Side-chain changes in a minibinder against a Carnobacterium core-binding domain

Target sequence: MFNNDECVNLYIVYLKTKNLSSKTIVKRKSTLKRYLFFVKRVYINKNQKREYLEYLLLACKKNTVMSYVIDLRNFYDVLINFYDFKLENHFKEINMKTGFRNVEFFYKEEIEKILLDMEQSKNVTMFQRFIFELWLFVKCCG

Starting binder sequence: MSLAEIYAERLEEPAAEIQRRRAARIRENGDLSDEENEADMQELEEVQILAYQEAKRIWEAQQ

Predicted complex (target, then binder):
């Protein structure tokens, strides 16, 4: 079977055949690298998917989480449908627009706990976000 | 301590190390290449994930 880097490369080759912009391809590659660093493998279970989503909801704004989920869903769809991989696409049933329609993945109490933790840590979280944004600003303006 | 607070604490020094290295490179070379920038962004993402995973382990042990 293909390792993580080989799976990413197969996907990038596919995206290039679909004439997507280089900017879009770079974004999707970055999304995959972040994801695979967290989960360590392409073949994941339901718990690993839930743990990654819990992390994303803590670290990222909701719209950013939605963008990452859509990219991951597409990655697995391409592996399954174009490259005939025998695995399950755990991101296929996630719908962030209507709240938590798929209760199996996000219990109300889990979401409330995440949001409460973010609010209680506003000053600390804002400091970490400020450090990260300052780092990006130095790159853009330096 | 909340999970977010433990995460922020674990992230502080690794993120600062990346920042210091970037500042030194800019001082030496005047700018960073796109490749250096992407590598630094990836490293920052990795230390964030490692900090979160360690923070979660610590937080769960306290429950």
């Amino acid at each position: 079977m293909f390792n993580n880097d080989e799976c990413v490369n197969l996907y990038i080759v596919y995206l290039k055949t679909k004439n997507l912009s280089s900017k879009t391809i770079v974004k999707r590659k970055s999304t995959l690298k972040r994801y695979l660093f967290f989960v360590k493998r392409v073949y994941i279970n339901k718990n690993q998917k839930r743990e990654y989503l819990e992390y994303l909801l803590l670290a990222c704004k909701k719209n950013t989480v939605m963008s990452y989920v859509i990219d991951l869903r597409n990655f697995y769809d391409v592996l399954i449908n174009f490259y005939d991989f025998k695995l399950e696409n755990h991101f296929k049933e996630i719908n962030m627009k209507t709240g938590f329609r798929n209760v199996e993945f996000f219990y109300k109490e889990e979401i409330e706990k995440i949001l409460l933790d973010m609010e209680q840590s506003k000053n600390v979280t804002m400091f970490q976000r400020f450090i990260f944004e300052l780092w990006l600003f130095v790159k853009c303006c330096g | 301590m909340s999970l977010a607070e433990i995460y922020a604490e674990r992230l502080e020094e690794p993120a600062a190390e990346i920042q210091r290295r970037r500042a030194a490179r800019i001082r030496e070379n005047g700018d960073l290449s796109d490749e250096e920038n992407e590598a630094d962004m990836q490293e920052l993402e990795e230390v964030q994930i490692l900090a979160y995973q360690e923070a979660k382990r610590i937080w769960e042990a306290q429950q």

The target was a core-binding (CB) domain-containing protein from Carnobacterium maltaromaticum, possibly just one domain of it, and the binder had 63 residues. All structures and outcomes here came from computation, and no affinity was measured.

The site lay on target helices, where Phe37, Phe38, Tyr55 and Leu58 offered a largely aromatic surface alongside the charged Arg34 and Glu54. The binder met it with its second helix, laying Ile49, Leu50 and Tyr52 against the nonpolar side chains and forming salt bridges from Glu45 to target Arg34 and from Lys56 to target Glu54. Each design mutated the template, meaning the best binder so far, and was compared with it.

The first design was Tyr7Phe + Met41Phe + Leu44Phe, at positions with no steady hold on the target. Against the template, the variant was predicted to bind more weakly. No reliable binding pose emerged, so the contacts could not explain the loss or assign it to one mutation.

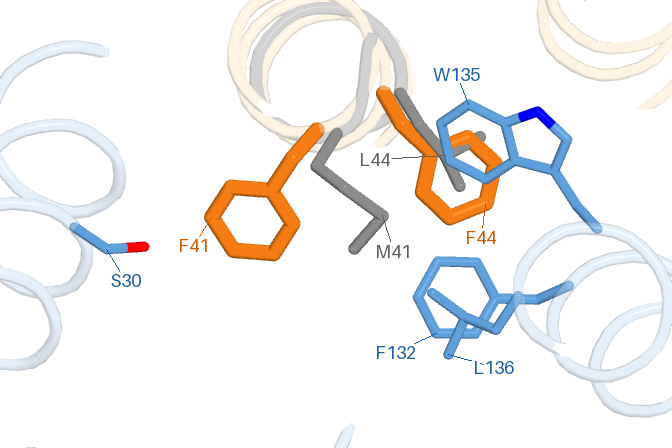
Met41Phe and Leu44Phe with target Ser30, Phe132, Trp135 and Leu136; in the close-ups, old side chains are gray, new ones orange and target residues blue. Throughout, dashed lines are the polar contacts of just the one model drawn; the text follows the consensus of the predictions, so the two can differ.

In Glu5Met + Leu44Tyr + Ile49Leu, only Ile49 had been in steady contact, resting against target Arg34, Phe37, Phe38 and Tyr55. These mutations produced looser predicted binding, and the model could not place the binder with confidence. Leucine branches farther from the backbone than isoleucine and may have fitted this central spot poorly, though the other mutations could also have been responsible.

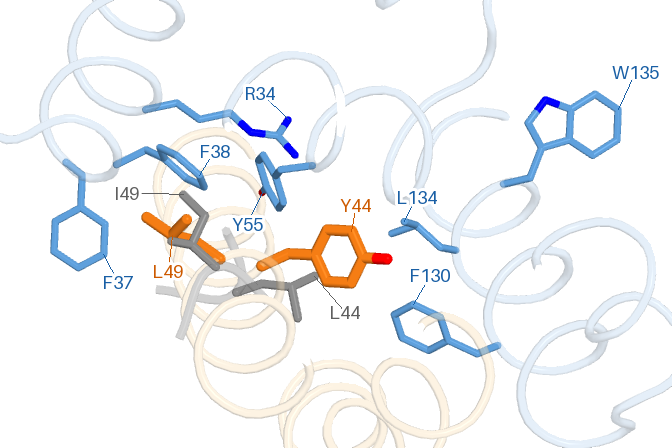
Ile49Leu and Leu44Tyr with target Arg34, Phe37, Phe38, Tyr55 and Trp135.

Gln19Met + Glu45Asn changed a first-helix residue without steady contacts and the glutamate paired with target Arg34. The variant probably bound worse, according to the prediction, and its pose was uncertain. Neutral asparagine cannot form a salt bridge, so leaving the arginine without its acidic partner was a plausible cause.

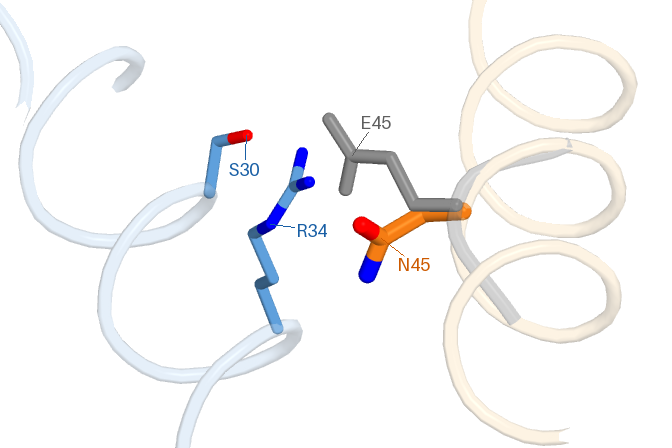
Glu45Asn with target Ser30 and Arg34.

Gln19Met was then made alone, at that same unengaged position. Binding was expected to be comparable, and the template was kept. In a shifted pose, Met19 lay against target Leu134, Phe137 and Val138, while binder Leu11 reached target Phe127 and binder Arg22 hydrogen-bonded to the backbone of target Val138. Extra contacts thus brought no clear benefit. The result also pointed to Glu45Asn, alone or in combination, as the source of the preceding loss.

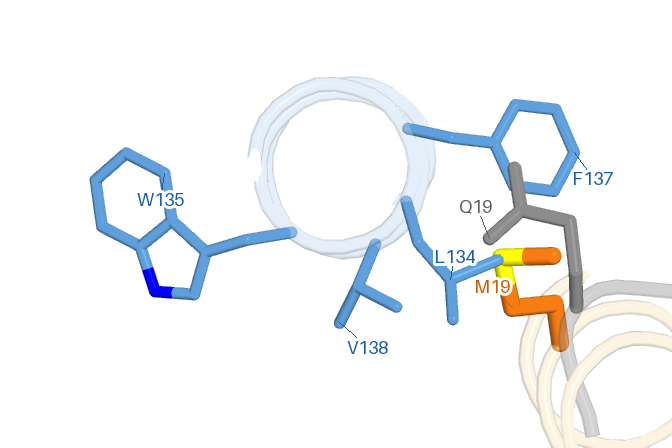
Gln19Met with target Leu134, Trp135, Phe137 and Val138.

Ala4Val + Glu46Val altered an alanine that grazed target Leu58 and a glutamate that leaned on target Phe37. With this pair, the modelled complex weakened and had no dependable pose. Valine suits helices less well than either original residue, which may have mattered at either position.

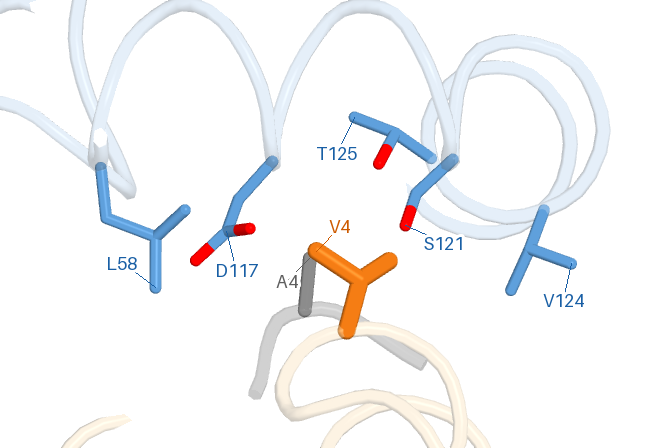
Ala4Val with target Leu58, Ser121, Val124 and Thr125.

Glu5Tyr + Ile26Val changed first-helix residues that had no lasting target contact. Variant and template were predicted to bind about the same, so the template stayed. The pose moved, but Tyr5 only brushed target Val124 and Val26 found no steady partner, suggesting that both lay outside the important surface.

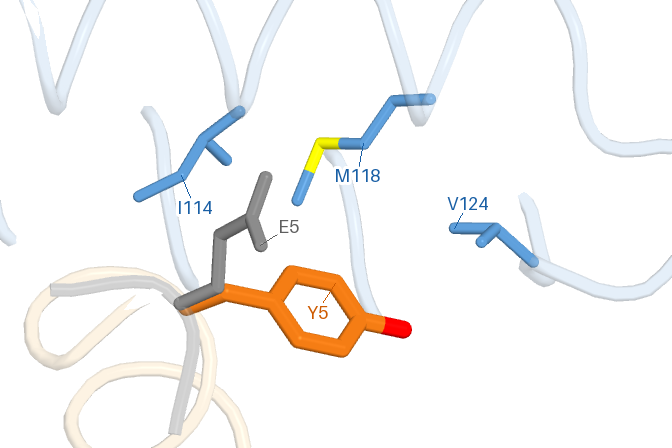
Glu5Tyr with target Ile114, Met118 and Val124.

In Ile18Thr + Met41Glu + Leu50Tyr, the only established contact was that of Leu50 with target Phe37. The mutations gave looser computed binding and no trustworthy pose. Tyrosine may have been too bulky beside that ring, or the loss of nonpolar side chains at 18 and 41 may have unsettled the binder.

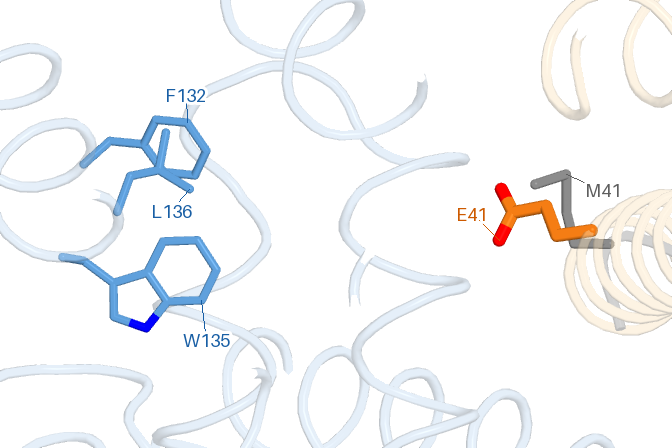
Met41Glu with target Phe132, Trp135 and Leu136.

Next came Leu44Phe + Gln48Glu + Gln53Leu. Leu44 had no steady partner, Gln48 skimmed target Tyr55, and Gln53 lay against target Phe38 and hydrogen-bonded to its backbone. The prediction was that this variant probably bound better, and it became the template. In the adjusted pose, Phe44 met target Phe132, Glu48 formed a salt bridge with target Arg34, and Leu53 kept the Phe38 contact without the hydrogen bond. Added charge pairing and nonpolar packing could each have helped, but no mutation was isolated.

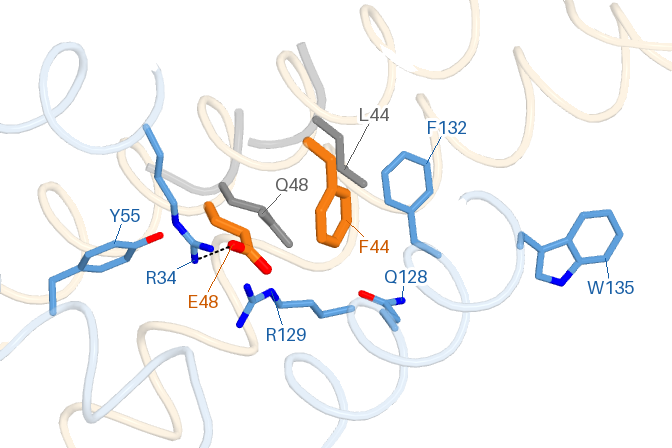
Gln48Glu and Leu44Phe with target Arg34, Tyr55, Phe132 and Trp135.

Tyr52Phe removed the hydroxyl from a ring that sat against target Phe38, Tyr55 and Leu58. Binding was expected to be comparable, and tyrosine was retained. Despite a shift in pose, Phe52 kept those partners and also touched target Glu54, so the hydroxyl seemed dispensable.

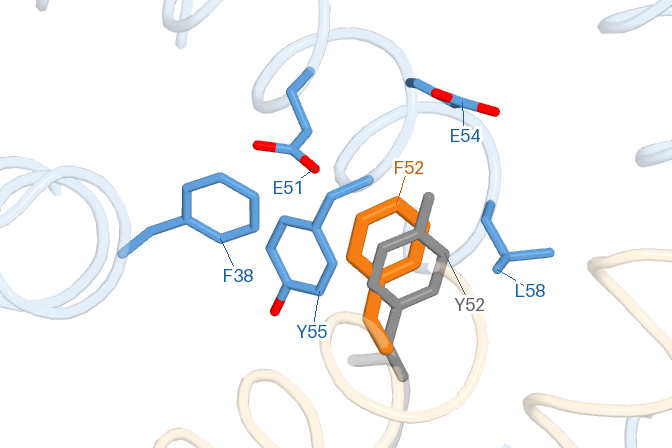
Tyr52Phe with target Phe38, Glu54, Tyr55 and Leu58.

Asp31Glu + Glu46Tyr + Tyr52Asp changed a loop residue without steady contacts, the glutamate on target Phe37, and that same ring at 52. Owing to these mutations, the predicted complex weakened greatly, leaving no credible pose. Aspartate at 52 was a likely contributor, since it would put a short, charged group on a nonpolar patch near the like charge of target Glu54.

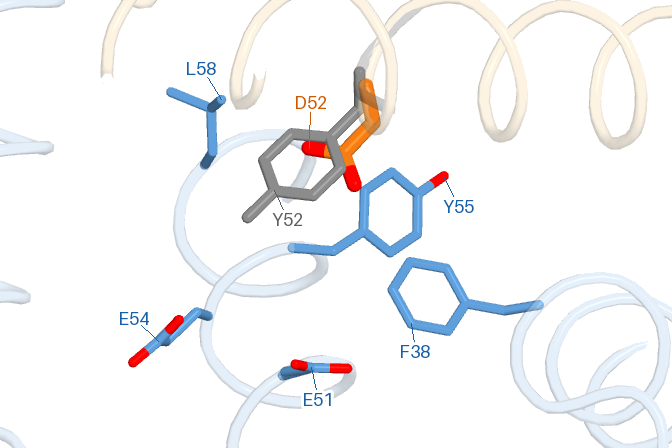
Tyr52Asp with target Phe38, Glu51, Glu54, Tyr55 and Leu58.

Glu12Ser + Glu45Asn replaced a glutamate in marginal contact with target Gln128 and the one bridging to target Arg34. Against the template, the variant was predicted to bind far more tightly, and both mutations were carried forward. The pose shifted, Ser12 had no steady contact, and Asn45 still lay against the arginine without a salt bridge.

Glu45Asn had earlier been part of a losing design, but the template now had Glu48 to pair with target Arg34. A second acid nearby may have become redundant or repelled the first. This remained an inference, because Glu12Ser could also have contributed and the contacts alone did not explain so large a gain.

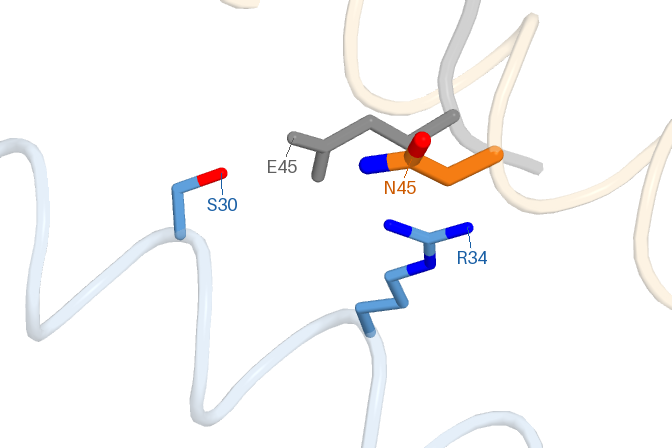
Glu45Asn with target Ser30 and Arg34.

Tyr7Phe changed a first-helix ring that by now rested on target Leu58. The mutation produced tighter predicted binding and joined the template. With another shift in pose, Phe7 touched target Ala59 as well as Leu58. Losing the hydroxyl presumably let the ring settle on this nonpolar surface without burying a polar group. The same mutation had been in the first design, where different companions and a different template gave no sign of its value.

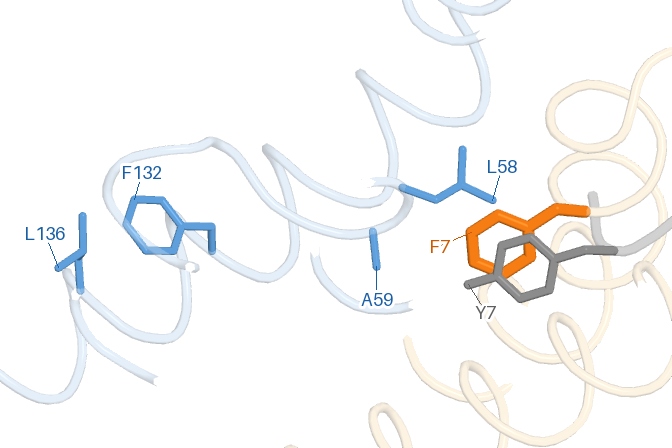
Tyr7Phe with target Leu58, Ala59, Phe132 and Leu136.

Tyr52Leu put an aliphatic side chain in place of the ring on target Phe38, Tyr55 and Leu58. By prediction, the variant probably bound much worse, and no convincing pose was found. As phenylalanine had been tolerated, hydrophobicity alone seemed insufficient here. The position apparently needed the reach and flat face of an aromatic ring.

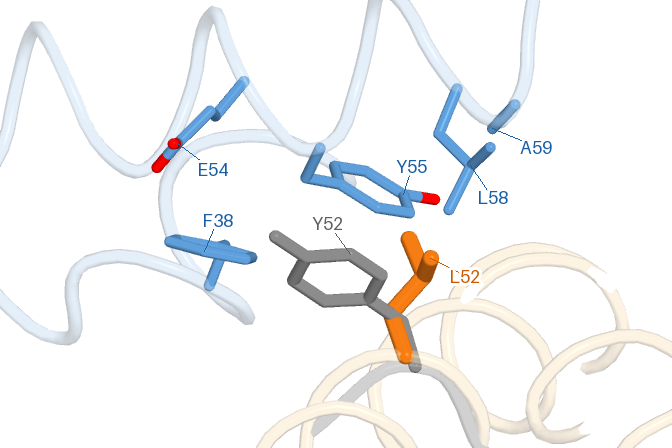
Tyr52Leu with target Phe38, Glu54, Tyr55 and Leu58.

Ala4Gly removed a methyl group in light contact with target Leu58 and Val124. Binding was expected to be comparable, and alanine stayed. The pose moved and Gly4 only grazed the leucine, suggesting that the methyl had contributed little.

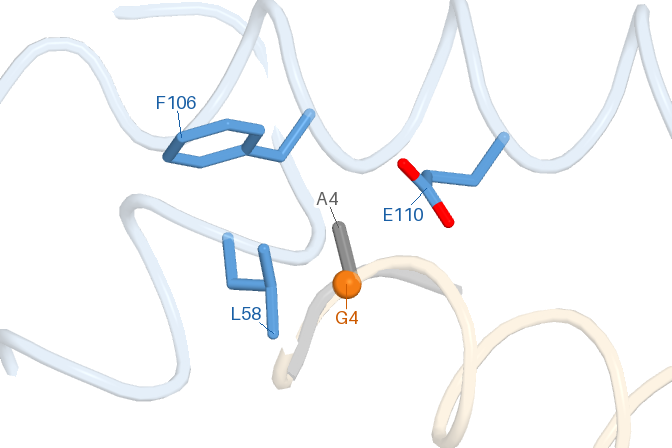
Ala4Gly with target Leu58, Phe106 and Glu110.

In Ala16Gln + Glu38Lys + Glu46Leu, Ala16 had no steady contact, Glu38 lay against target Val26, and Glu46 against target Phe37. Together the mutations greatly weakened the modelled complex, and its pose could not be trusted. Charge reversal at 38 may have been unfavorable on a target helix carrying Lys33 and Arg34, but the effects were not separable.

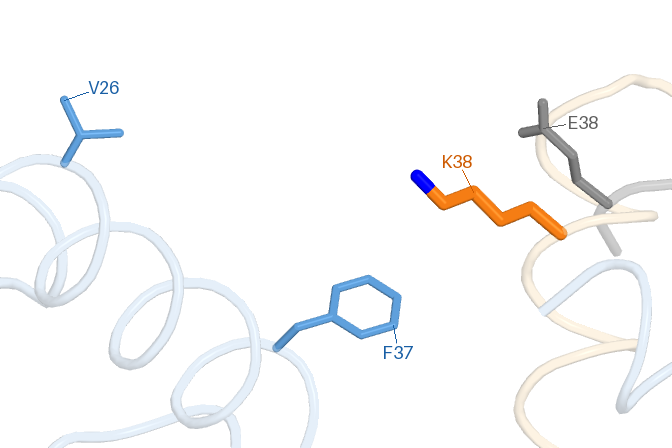
Glu38Lys with target Val26 and Phe37.

Gln19Leu changed a residue that now brushed target Ile131 and Leu134. Against the template, the variant was predicted to bind far more weakly, with no reliable pose. The contacts did not explain this, since leucine would seem to suit such neighbors. Methionine had been tolerated on the starting template, so either leucine's branching or the changed surroundings may have mattered.

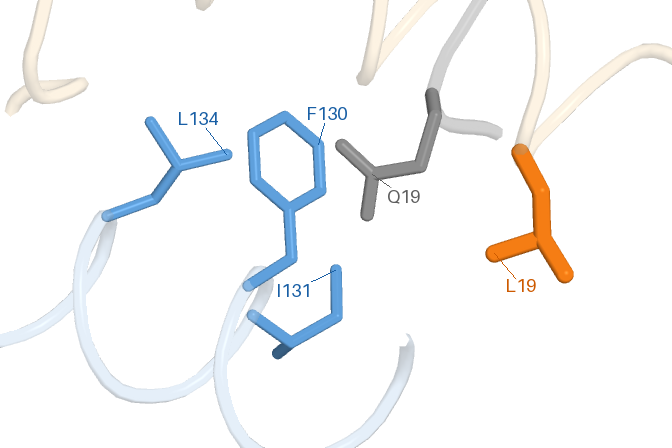
Gln19Leu with target Phe130, Ile131 and Leu134.

Phe44Ala + Glu46Asp shortened a ring that now only skimmed target Ile131 and the glutamate on target Phe37. The pair produced much looser predicted binding, and the binder's placement was uncertain. Aspartate may have been too short to cover the target ring, or Phe44 may have supported the binder in ways its light contact did not reveal.

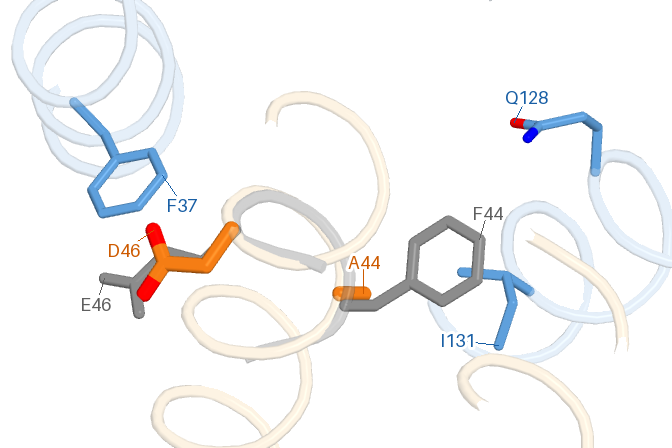
Phe44Ala and Glu46Asp with target Phe37, Gln128 and Ile131.

The best design overall was therefore the template carrying Tyr7Phe + Glu12Ser + Leu44Phe + Glu45Asn + Gln48Glu + Gln53Leu. It was predicted to bind far better than the starting binder, with a confidently modelled interface.

Final binder sequence: MSLAEIFAERLSEPAAEIQRRRAARIRENGDLSDEENEADMQEFNEVEILAYLEAKRIWEAQQ

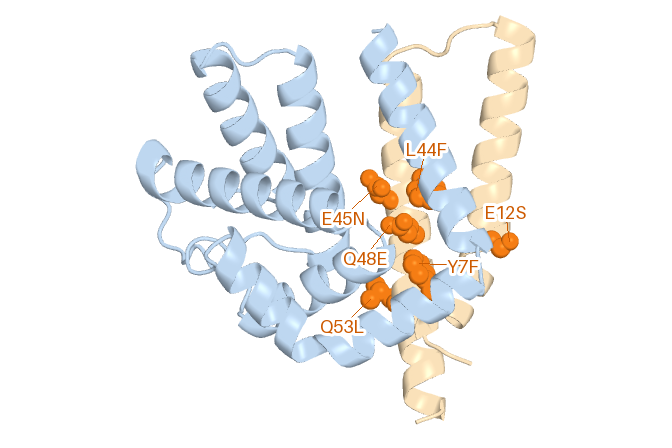
The whole final complex, with the target pale blue, the binder pale orange and side chains that differ from the start as orange spheres.

The predictions favored a helix covering target Phe37, Phe38, Tyr55 and Leu58, with nonpolar Ile49, Leu50 and Leu53 and an aromatic ring, tyrosine or phenylalanine, at binder position 52. On the first helix, phenylalanine was preferred to tyrosine at 7, joining binder Leu3 on target Leu58. Binder Met41 added packing against target Trp135.

Around this core, the favored arrangement had binder Glu48 pairing with target Arg34 and hydrogen-bonding to target Tyr55, neutral Asn45 beside it, and binder Lys56 pairing with target Glu54. Ser12, Phe44, Asn45, Glu48 and Leu53 were supported only in combinations.

The clearest changes to avoid were leucine at binder position 52 and, on the late template, leucine at 19. With less certainty, the predictions also argued against aspartate at 52, against leaving target Arg34 without an acidic partner, and against replacing binder Glu46, Ile49 or Leu50, each of which was changed only alongside other mutations and always with weaker predicted binding.